Client: The target is the flagellar secretion chaperone FliS from Gammaproteobacteria: MDSYTGVTDASPHQLVQMLLEGALKKIAIVKGLMLRKEIAKKGEVMGQALAIIAGLRSSLDFSAGGDLAVNLDNIYEYVERRLLKANLENNVELLDESTRLINEIKAGWEAIPEESRSRPSEDISVAS

The starting nanobody is: EVQLVESGGGLVQAGGSLRLSCVASGITISDRVMAWYRQPPGNERDWVATIARLLTYYADSVKGRFTVSRDNAKNTLYLQMNSLEPEDTATYYCWDKKSKIWGQGTLVTVSS

Co-folded model of the target and the binder:
């Protein structure tokens, strides 16, 4: 199991943090494998990255989260599309784009207190 | 050296509105993760809102009433506070995640 194995006692905020970090790690590995043309391993690790993004999407609480949950889901869905295209085309620029987007989500997530972050469905809007 | 200077605090009646400003120098705020905190009299500093490049986050207690924003041309972070309640009485601080620098604060007093 990936980066969150052994963290079943972690708070909801810690789980999201670990999934974001895990996705970044897997995308970095995919990039390296793609550049070395290790196609079978690349596909395998890409599958792992996509599973993490799906986990992040499934964790969203649309009933409590309102616009925040919708906006996060839109960003995650876009990331999934870009990762799939990157995998098909062996396009590292799309991996870099995905990395930047995930890092922006992670940076904002880290900047709220852990107690408040146990309520991830707060009013979030896309900021410029 | 990074400096953050808050202003716009004052006395307002319950139900009223105020707009706080945080003017930054030594950094360009446009892509930075920044936040508003508040410290009620005799209490710990509480998180209010965070602004990042793509998303904004709000504490439950201010959700729907407060809006964080920024004006990149003026290098200024704002907190628009509507429907103010007496429990919003606090000194409000802005904070920059990267530098970990706090402003000096601006006092907001909400009377019933």
């Amino acid at each position: 199991m990936d980066s969150y194995t052994g963290v079943t006692d972690a708070s909801p905020h810690q789980l999201v943090q670990m999934l974001l970090e895990g996705a970044l790690k897997k995308i970095a590995i995919v990039k390296g494998l793609m550049l070395r043309k290790e196609i079978a391993k690349k596909g395998e690790v890409m599958g792992q990255a996509l599973a993490i993004i799906a986990g992040l999407r499934s964790s969203l609480d649309f009933s409590a989260g309102g616009d925040l949950a919708v906006n996060l889901d839109n960003i995650y869905e876009y990331v999934e599309r870009r990762l799939l295209k990157a995998n098909l085309e062996n396009n590292v620029e799309l991996l870099d784009e995905s990395t930047r987007l995930i890092n922006e989500i992670k940076a904002g997530w880290e900047a709220i207190p852990e107690e408040s972050r146990s309520r991830p469905s707060e009013d979030i809007s896309v900021a410029s | 050296e990074v400096q953050l200077v808050e202003s716009g605090g004052g006395l307002v009646q319950a139900g009223g509105s105020l707009r706080l400003s945080c003017v930054a120098s030594g950094i360009t705020i446009s892509d930075r993760v920044m936040a508003w905190y508040r410290q009620p009299p005799g209490n710990e500093r509480d998180w209010v809102a965070t602004i990042a490049r793509l998303l904004t986050y709000y504490a439950d207690s201010v959700k729907g009433r407060f809006t964080v924003s920024r004006d990149n041309a003026k290098n200024t972070l704002y907190l628009q506070m509507n429907s103010l309640e007496p429990e919003d009485t606090a000194t409000y601080y802005c904070w920059d995640k990267k530098s970990k620098i706090w402003g000096q604060g601006t006092l907001v007093t909400v009377s019933s």

Consultant: All structures and binding effects here are computed rather than measured, so they may be mistaken.

Client: Numbering each chain sequentially, the first trial gives the binder p.Val33Ile + p.Thr50Leu + p.Arg53Glu. What happens?

Consultant: Predicted affinity increases, and all three are kept. In CDR1, Ile33 retains valine's contact with target Ala107 but not Gly108. In CDR2, Leu50 packs against target Ala111, replacing a hydrogen bond to its backbone. Glu53, like the arginine, lies against target Glu104, now pairing like charges. The binder shifts, and its Lys97 loses a salt bridge to target Glu110. These contacts don't readily explain the gain.

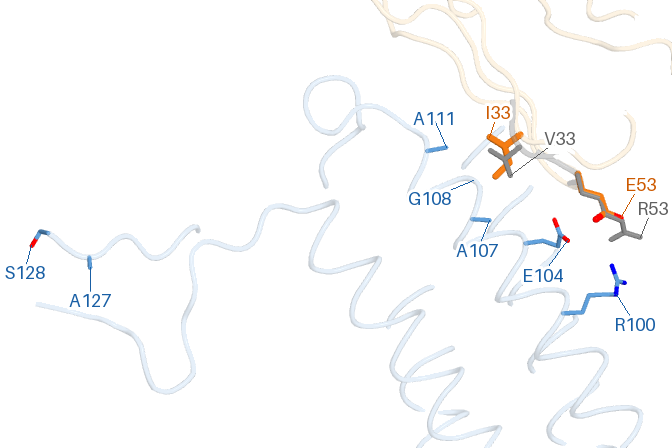
Substitutions p.Val33Ile + p.Arg53Glu, old side chains gray and new orange, with target Glu104, Ala107 and Gly108 in blue. The close-ups each come from a single predicted structure, whose polar contacts are dashed; the text counts only contacts that most of the models share.

Client: What about p.Leu55Asn + p.Thr56Asn + p.Tyr57Ser?

Consultant: The calculation strongly disfavors it and finds no reliable pose. Leu55 was nestled against target Leu68, Asn71, Leu72 and Ile75, and Tyr57 against Leu68, Gly108, Trp109 and Ile112, while Thr56 only grazed Leu68. Small polar side chains probably cover this largely hydrophobic surface poorly.

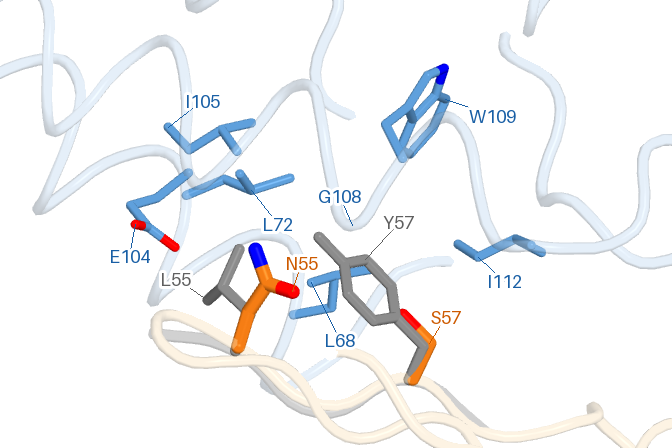
Substitutions p.Leu55Asn + p.Tyr57Ser, laid onto the earlier pose near target Leu68, Leu72 and Trp109.

Client: And p.Ala52Ser + p.Tyr57Phe?

Consultant: This is predicted to bind more tightly and becomes the best design so far. Ser52 brushes target Gly108 as alanine did, and Phe57 keeps tyrosine's partners. Shedding the ring's hydroxyl may suit those nonpolar surroundings, but neither substitution is tested alone.

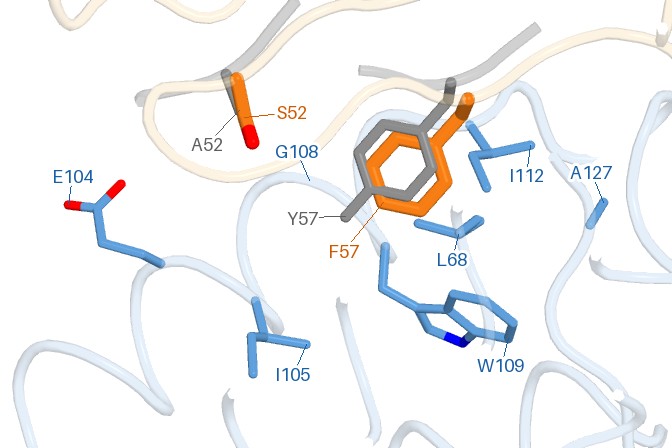
Substitutions p.Ala52Ser + p.Tyr57Phe with target Leu68, Gly108, Trp109 and Ile112.

Client: How does p.Ile33Phe + p.Leu55Phe + p.Tyr58Trp fare?

Consultant: It is much less likely to bind, by the model, and has no dependable placement. Ile33 lay against target Ala107 and Ala111, and Leu55 against Leu68, Leu72 and Ile105; Tyr58 had no consistent partner. The larger rings may crowd the target's helices.

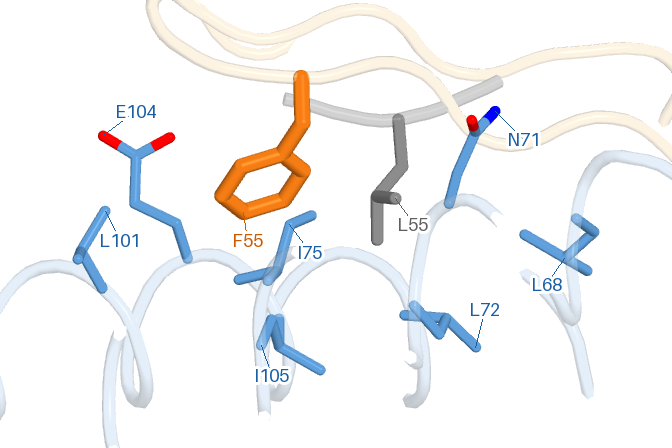
Substitution p.Leu55Phe with target Leu68, Leu72 and Ile105.

Client: What does p.Ile33Ala + p.Leu50Thr do?

Consultant: Predicted affinity decreases sharply, leaving the pose uncertain. Both original side chains touched target Ala111, and Ile33 also reached Ala107. Alanines protrude little, so shorter binder residues may fail to reach them.

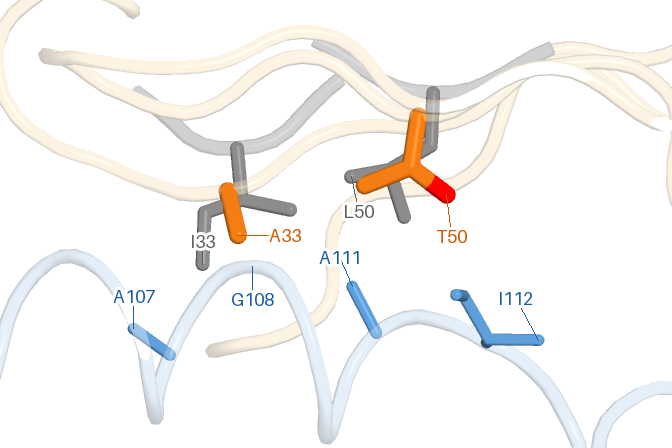
Substitutions p.Ile33Ala + p.Leu50Thr with target Ala107 and Ala111.

Client: And p.Thr56Ile + p.Tyr58Thr + p.Lys97Arg?

Consultant: The predicted effect is negative. Position 56 still grazes target Leu68, and Thr58 newly brushes Ser125. In CDR3, Arg97 keeps lysine's contact with target Ala111 and adds a hydrogen bond to the Ala107 backbone. Nothing there clearly accounts for the decline.

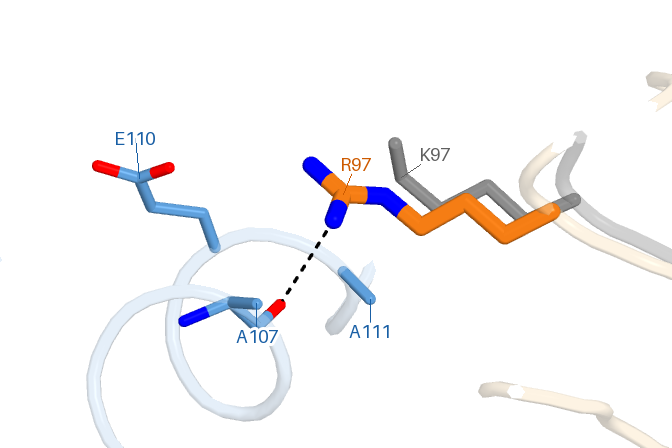
Substitution p.Lys97Arg with target Ala107, Glu110 and Ala111.

Client: What comes of p.Ile33Leu + p.Leu50Arg?

Consultant: It is predicted to bind far more weakly, without a trustworthy pose. Ile33 and Leu50 covered the target's Ala107 and Ala111 patch, which offers nothing to balance arginine's charge. That mismatch is plausible, though the altered branching at 33 could also matter.

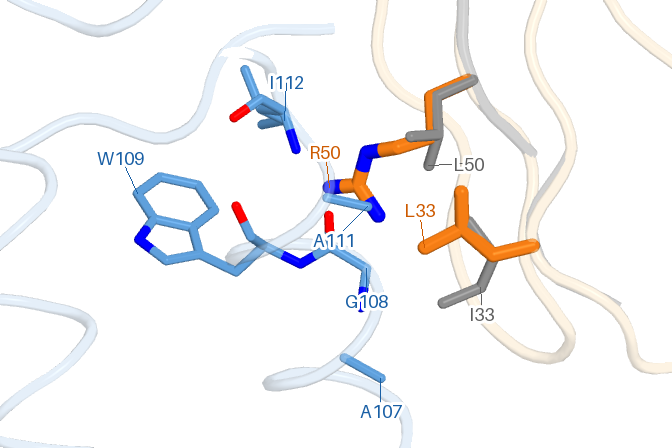
Substitutions p.Ile33Leu + p.Leu50Arg, laid onto the earlier pose near target Ala107 and Ala111.

Client: How about p.Ser52Thr + p.Leu55Glu + p.Tyr58Phe?

Consultant: That trial is heavily disfavored by the calculation, and no clear arrangement emerges. Ser52 made only glancing contact and Tyr58 none that lasted, so suspicion falls on Glu55. Burying a carboxylate among target Leu68, Leu72 and Ile105 should be costly.

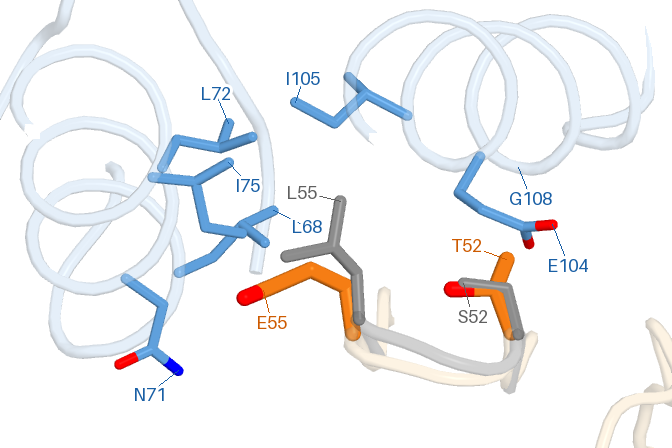
Substitutions p.Ser52Thr + p.Leu55Glu, laid onto the earlier pose near target Leu72, Ile105 and Gly108.

Client: And p.Glu53Tyr + p.Leu54Lys?

Consultant: Predicted affinity decreases greatly. In the best design so far, Glu53 forms a salt bridge with target Arg100, while Leu54 meets Ile75, Leu101 and Glu104. Tyr53 takes over leucine's partners but forfeits the bridge, and Lys54 merely skims target Asn71. Binder Tyr37 also leaves target Pro113, and binder Asp60 approaches the like-charged target Glu122. Any of these could contribute.

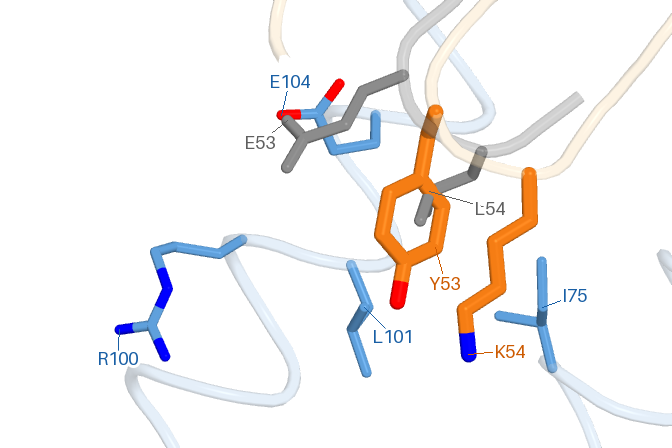
Substitutions p.Glu53Tyr + p.Leu54Lys with target Ile75, Arg100, Leu101 and Glu104.

Client: What about p.Ile33Leu + p.Glu53Val + p.Tyr58Phe?

Consultant: The predicted effect is strongly negative. Leu33 keeps both target alanines, position 58 stays unengaged, and binder Leu50 gains target Gly108. However, Val53 rests on target Glu104 without bridging to Arg100, and binder Tyr37 again loses Pro113. The salt bridge may be worth more than relief from Glu104's repulsion.

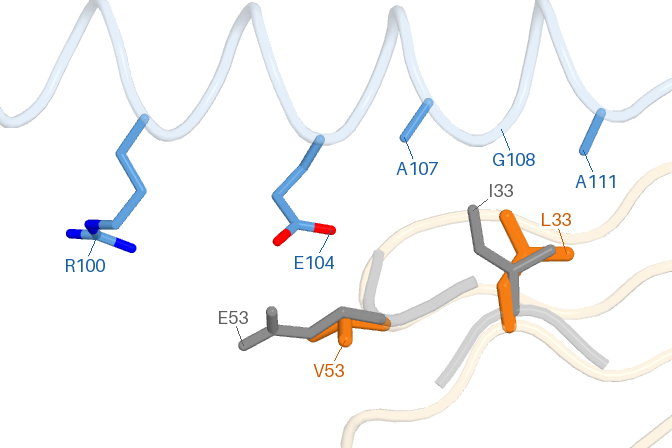
Substitutions p.Ile33Leu + p.Glu53Val with target Arg100, Glu104 and Ala107.

Client: How does p.Leu55Ile + p.Phe57Thr + p.Tyr58Leu turn out?

Consultant: By the model, binding is far less likely, with the pose unresolved. Threonine probably cannot replace the ring against target Leu68, Gly108, Trp109 and Ile112. Isoleucine branches nearer the backbone and may also fit leucine's site poorly.

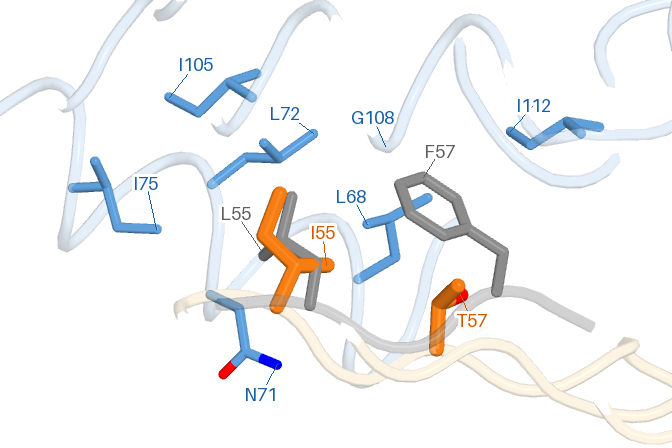
Substitutions p.Leu55Ile + p.Phe57Thr with target Leu68, Leu72 and Ile112.

Client: And p.Thr56Gln + p.Lys98Glu + p.Ser99Thr?

Consultant: The calculation favors it, making it the best design so far. Gln56 keeps threonine's light touch on target Leu68 and also brushes Asn71. Binder positions 98 and 99 have no persistent target contact before or after, so the contacts leave the improvement largely unexplained.

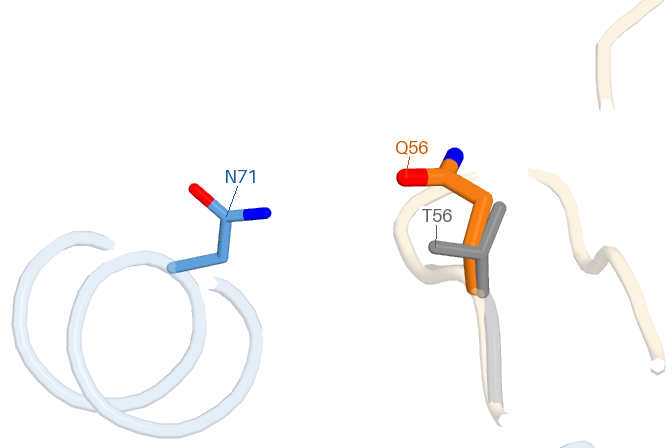
Substitution p.Thr56Gln with target Asn71.

Client: What follows from p.Leu54Val + p.Leu55Phe?

Consultant: Much weaker binding is predicted, with no settled pose. Leu54 lay against target Ile75 and Glu104, and Leu55 among Leu68, Asn71, Leu72, Ile75 and Ile105. Both replacements are hydrophobic, which suggests that size and shape matter too.

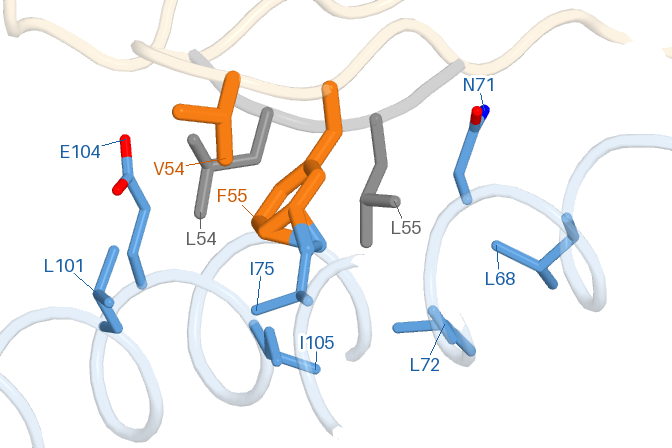
Substitutions p.Leu54Val + p.Leu55Phe with target Leu72, Ile75 and Glu104.

Client: How about p.Leu54Tyr + p.Leu55Arg + p.Phe57Asn?

Consultant: Predicted affinity decreases steeply, and the binder cannot be placed reliably. The original side chains covered nonpolar target residues including Leu68, Ile75 and Trp109. Charged or polar replacements would probably give up water there for little return.

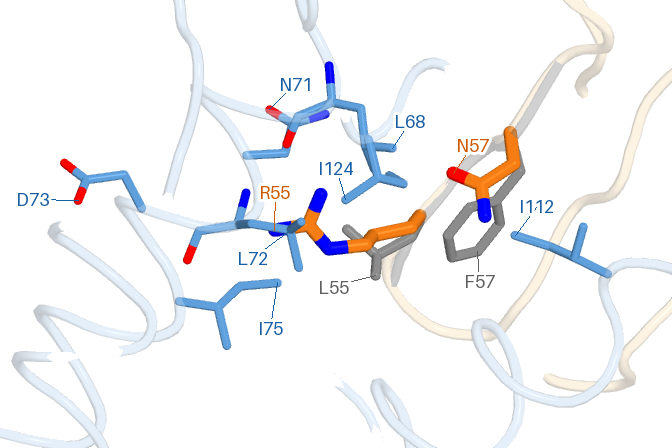
Substitutions p.Leu55Arg + p.Phe57Asn, laid onto the earlier pose near target Leu68, Leu72 and Ile112.

Client: And p.Ser52Lys + p.Leu54Trp?

Consultant: This pair is strongly disfavored by the calculation, its pose doubtful. Ser52 sat at the edge of target Gly108, and Leu54 against Ile75 and Glu104. There may be too little room for these much larger side chains.

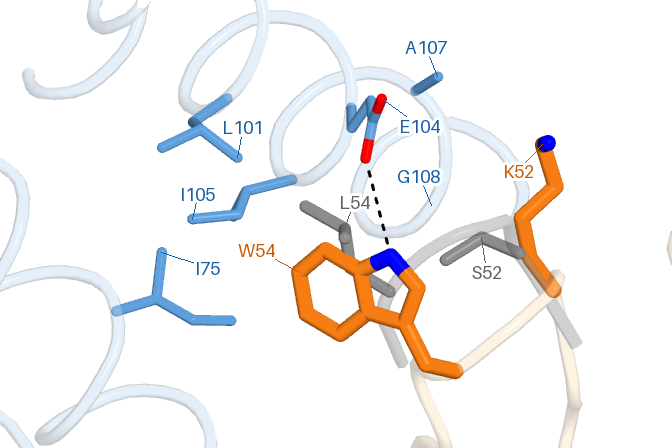
Substitutions p.Ser52Lys + p.Leu54Trp with target Ile75, Glu104 and Gly108.

Client: What does p.Leu50Thr + p.Glu53Arg + p.Leu55Asn give?

Consultant: A large negative predicted effect, and no credible pose. It removes Leu50 from target Ala111, Glu53 from target Arg100, and Leu55 from its hydrophobic site. The starting design had a defined interface with Thr50 and Arg53, which points tentatively to Asn55.

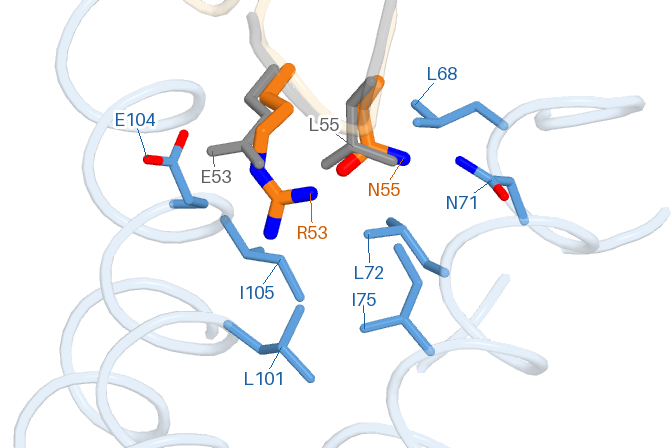
Substitutions p.Glu53Arg + p.Leu55Asn with target Leu72, Ile75 and Glu104.

Client: What about p.Ile33Val + p.Leu50Phe + p.Phe57Ser?

Consultant: The model makes this much less likely to bind and leaves its placement unclear. Serine probably leaves target Trp109 and Ile112 uncovered where Phe57 sat. Resizing binder residues 33 and 50, previously against target Ala107 and Ala111 respectively, may add to the cost.

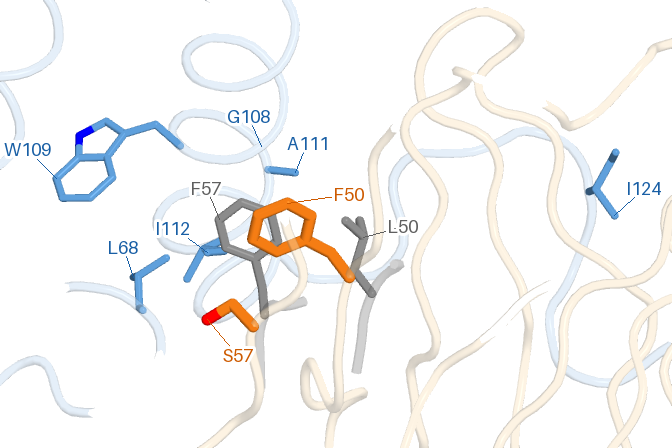
Substitutions p.Leu50Phe + p.Phe57Ser with target Trp109, Ala111 and Ile112.

Client: And p.Leu50Ile + p.Ser52Arg + p.Phe57Tyr?

Consultant: It is predicted to bind much more weakly, again without a convincing pose. Tyrosine previously made the same contacts as Phe57, so likelier causes are bulky Arg52 beside target Gly108 or Ile50 fitting differently against target Ala111.

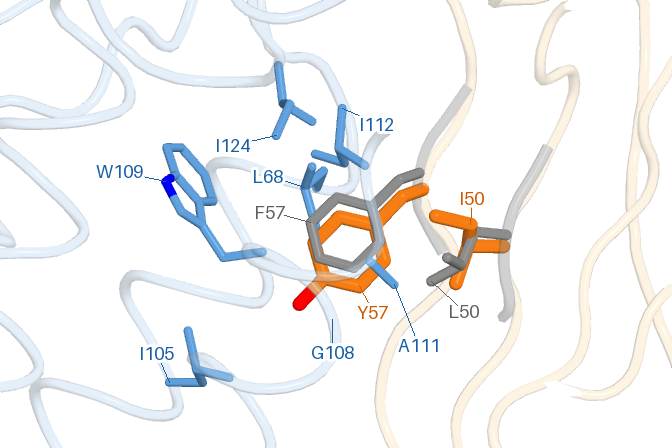
Substitutions p.Leu50Ile + p.Phe57Tyr with target Gly108, Trp109 and Ala111.

Client: Which design comes out best overall?

Consultant: The one carrying p.Val33Ile + p.Thr50Leu + p.Ala52Ser + p.Arg53Glu + p.Thr56Gln + p.Tyr57Phe + p.Lys98Glu + p.Ser99Thr. The calculation greatly favors it over the start and models its interface confidently.

Its sequence is: EVQLVESGGGLVQAGGSLRLSCVASGITISDRIMAWYRQPPGNERDWVALISELLQFYADSVKGRFTVSRDNAKNTLYLQMNSLEPEDTATYYCWDKETKIWGQGTLVTVSS

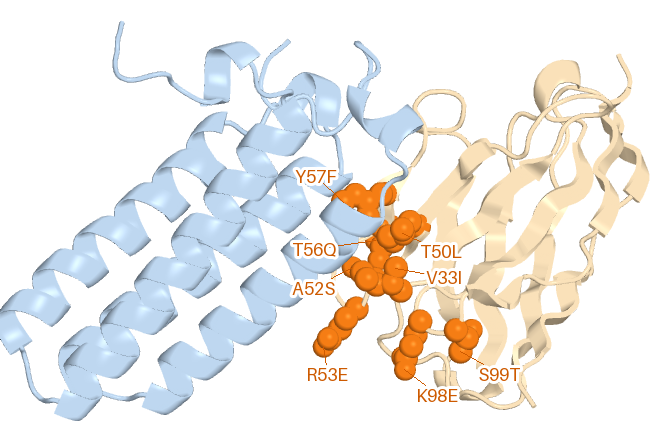
The final complex, target pale blue and binder pale orange, with side chains that differ from the start as orange spheres.

Client: So what does this target want from a binder?

Consultant: The predictions favor a closely fitted hydrophobic CDR2 against the target's helices: Leu54 on Ile75, Leu55 among Leu68, Leu72 and Ile105, and an aromatic Phe57 over Gly108, Trp109 and Ile112. They also favor medium aliphatic residues, Ile33 and Leu50, on target Ala107 and Ala111, a small residue at binder position 52, and Glu53 within reach of target Arg100. The unchanged framework contributes contacts too, with Tyr37 and Trp47 on target Pro113 and Lys63 forming a salt bridge to target Asp123.

They disfavor combinations that put charge, polarity or different shapes at binder positions 54 and 55, small polar residues at 57, or long ones at 52, as well as those that reshape 33 and 50 or remove the acid at 53. Because substitutions always come in groups, each single-position preference remains an inference.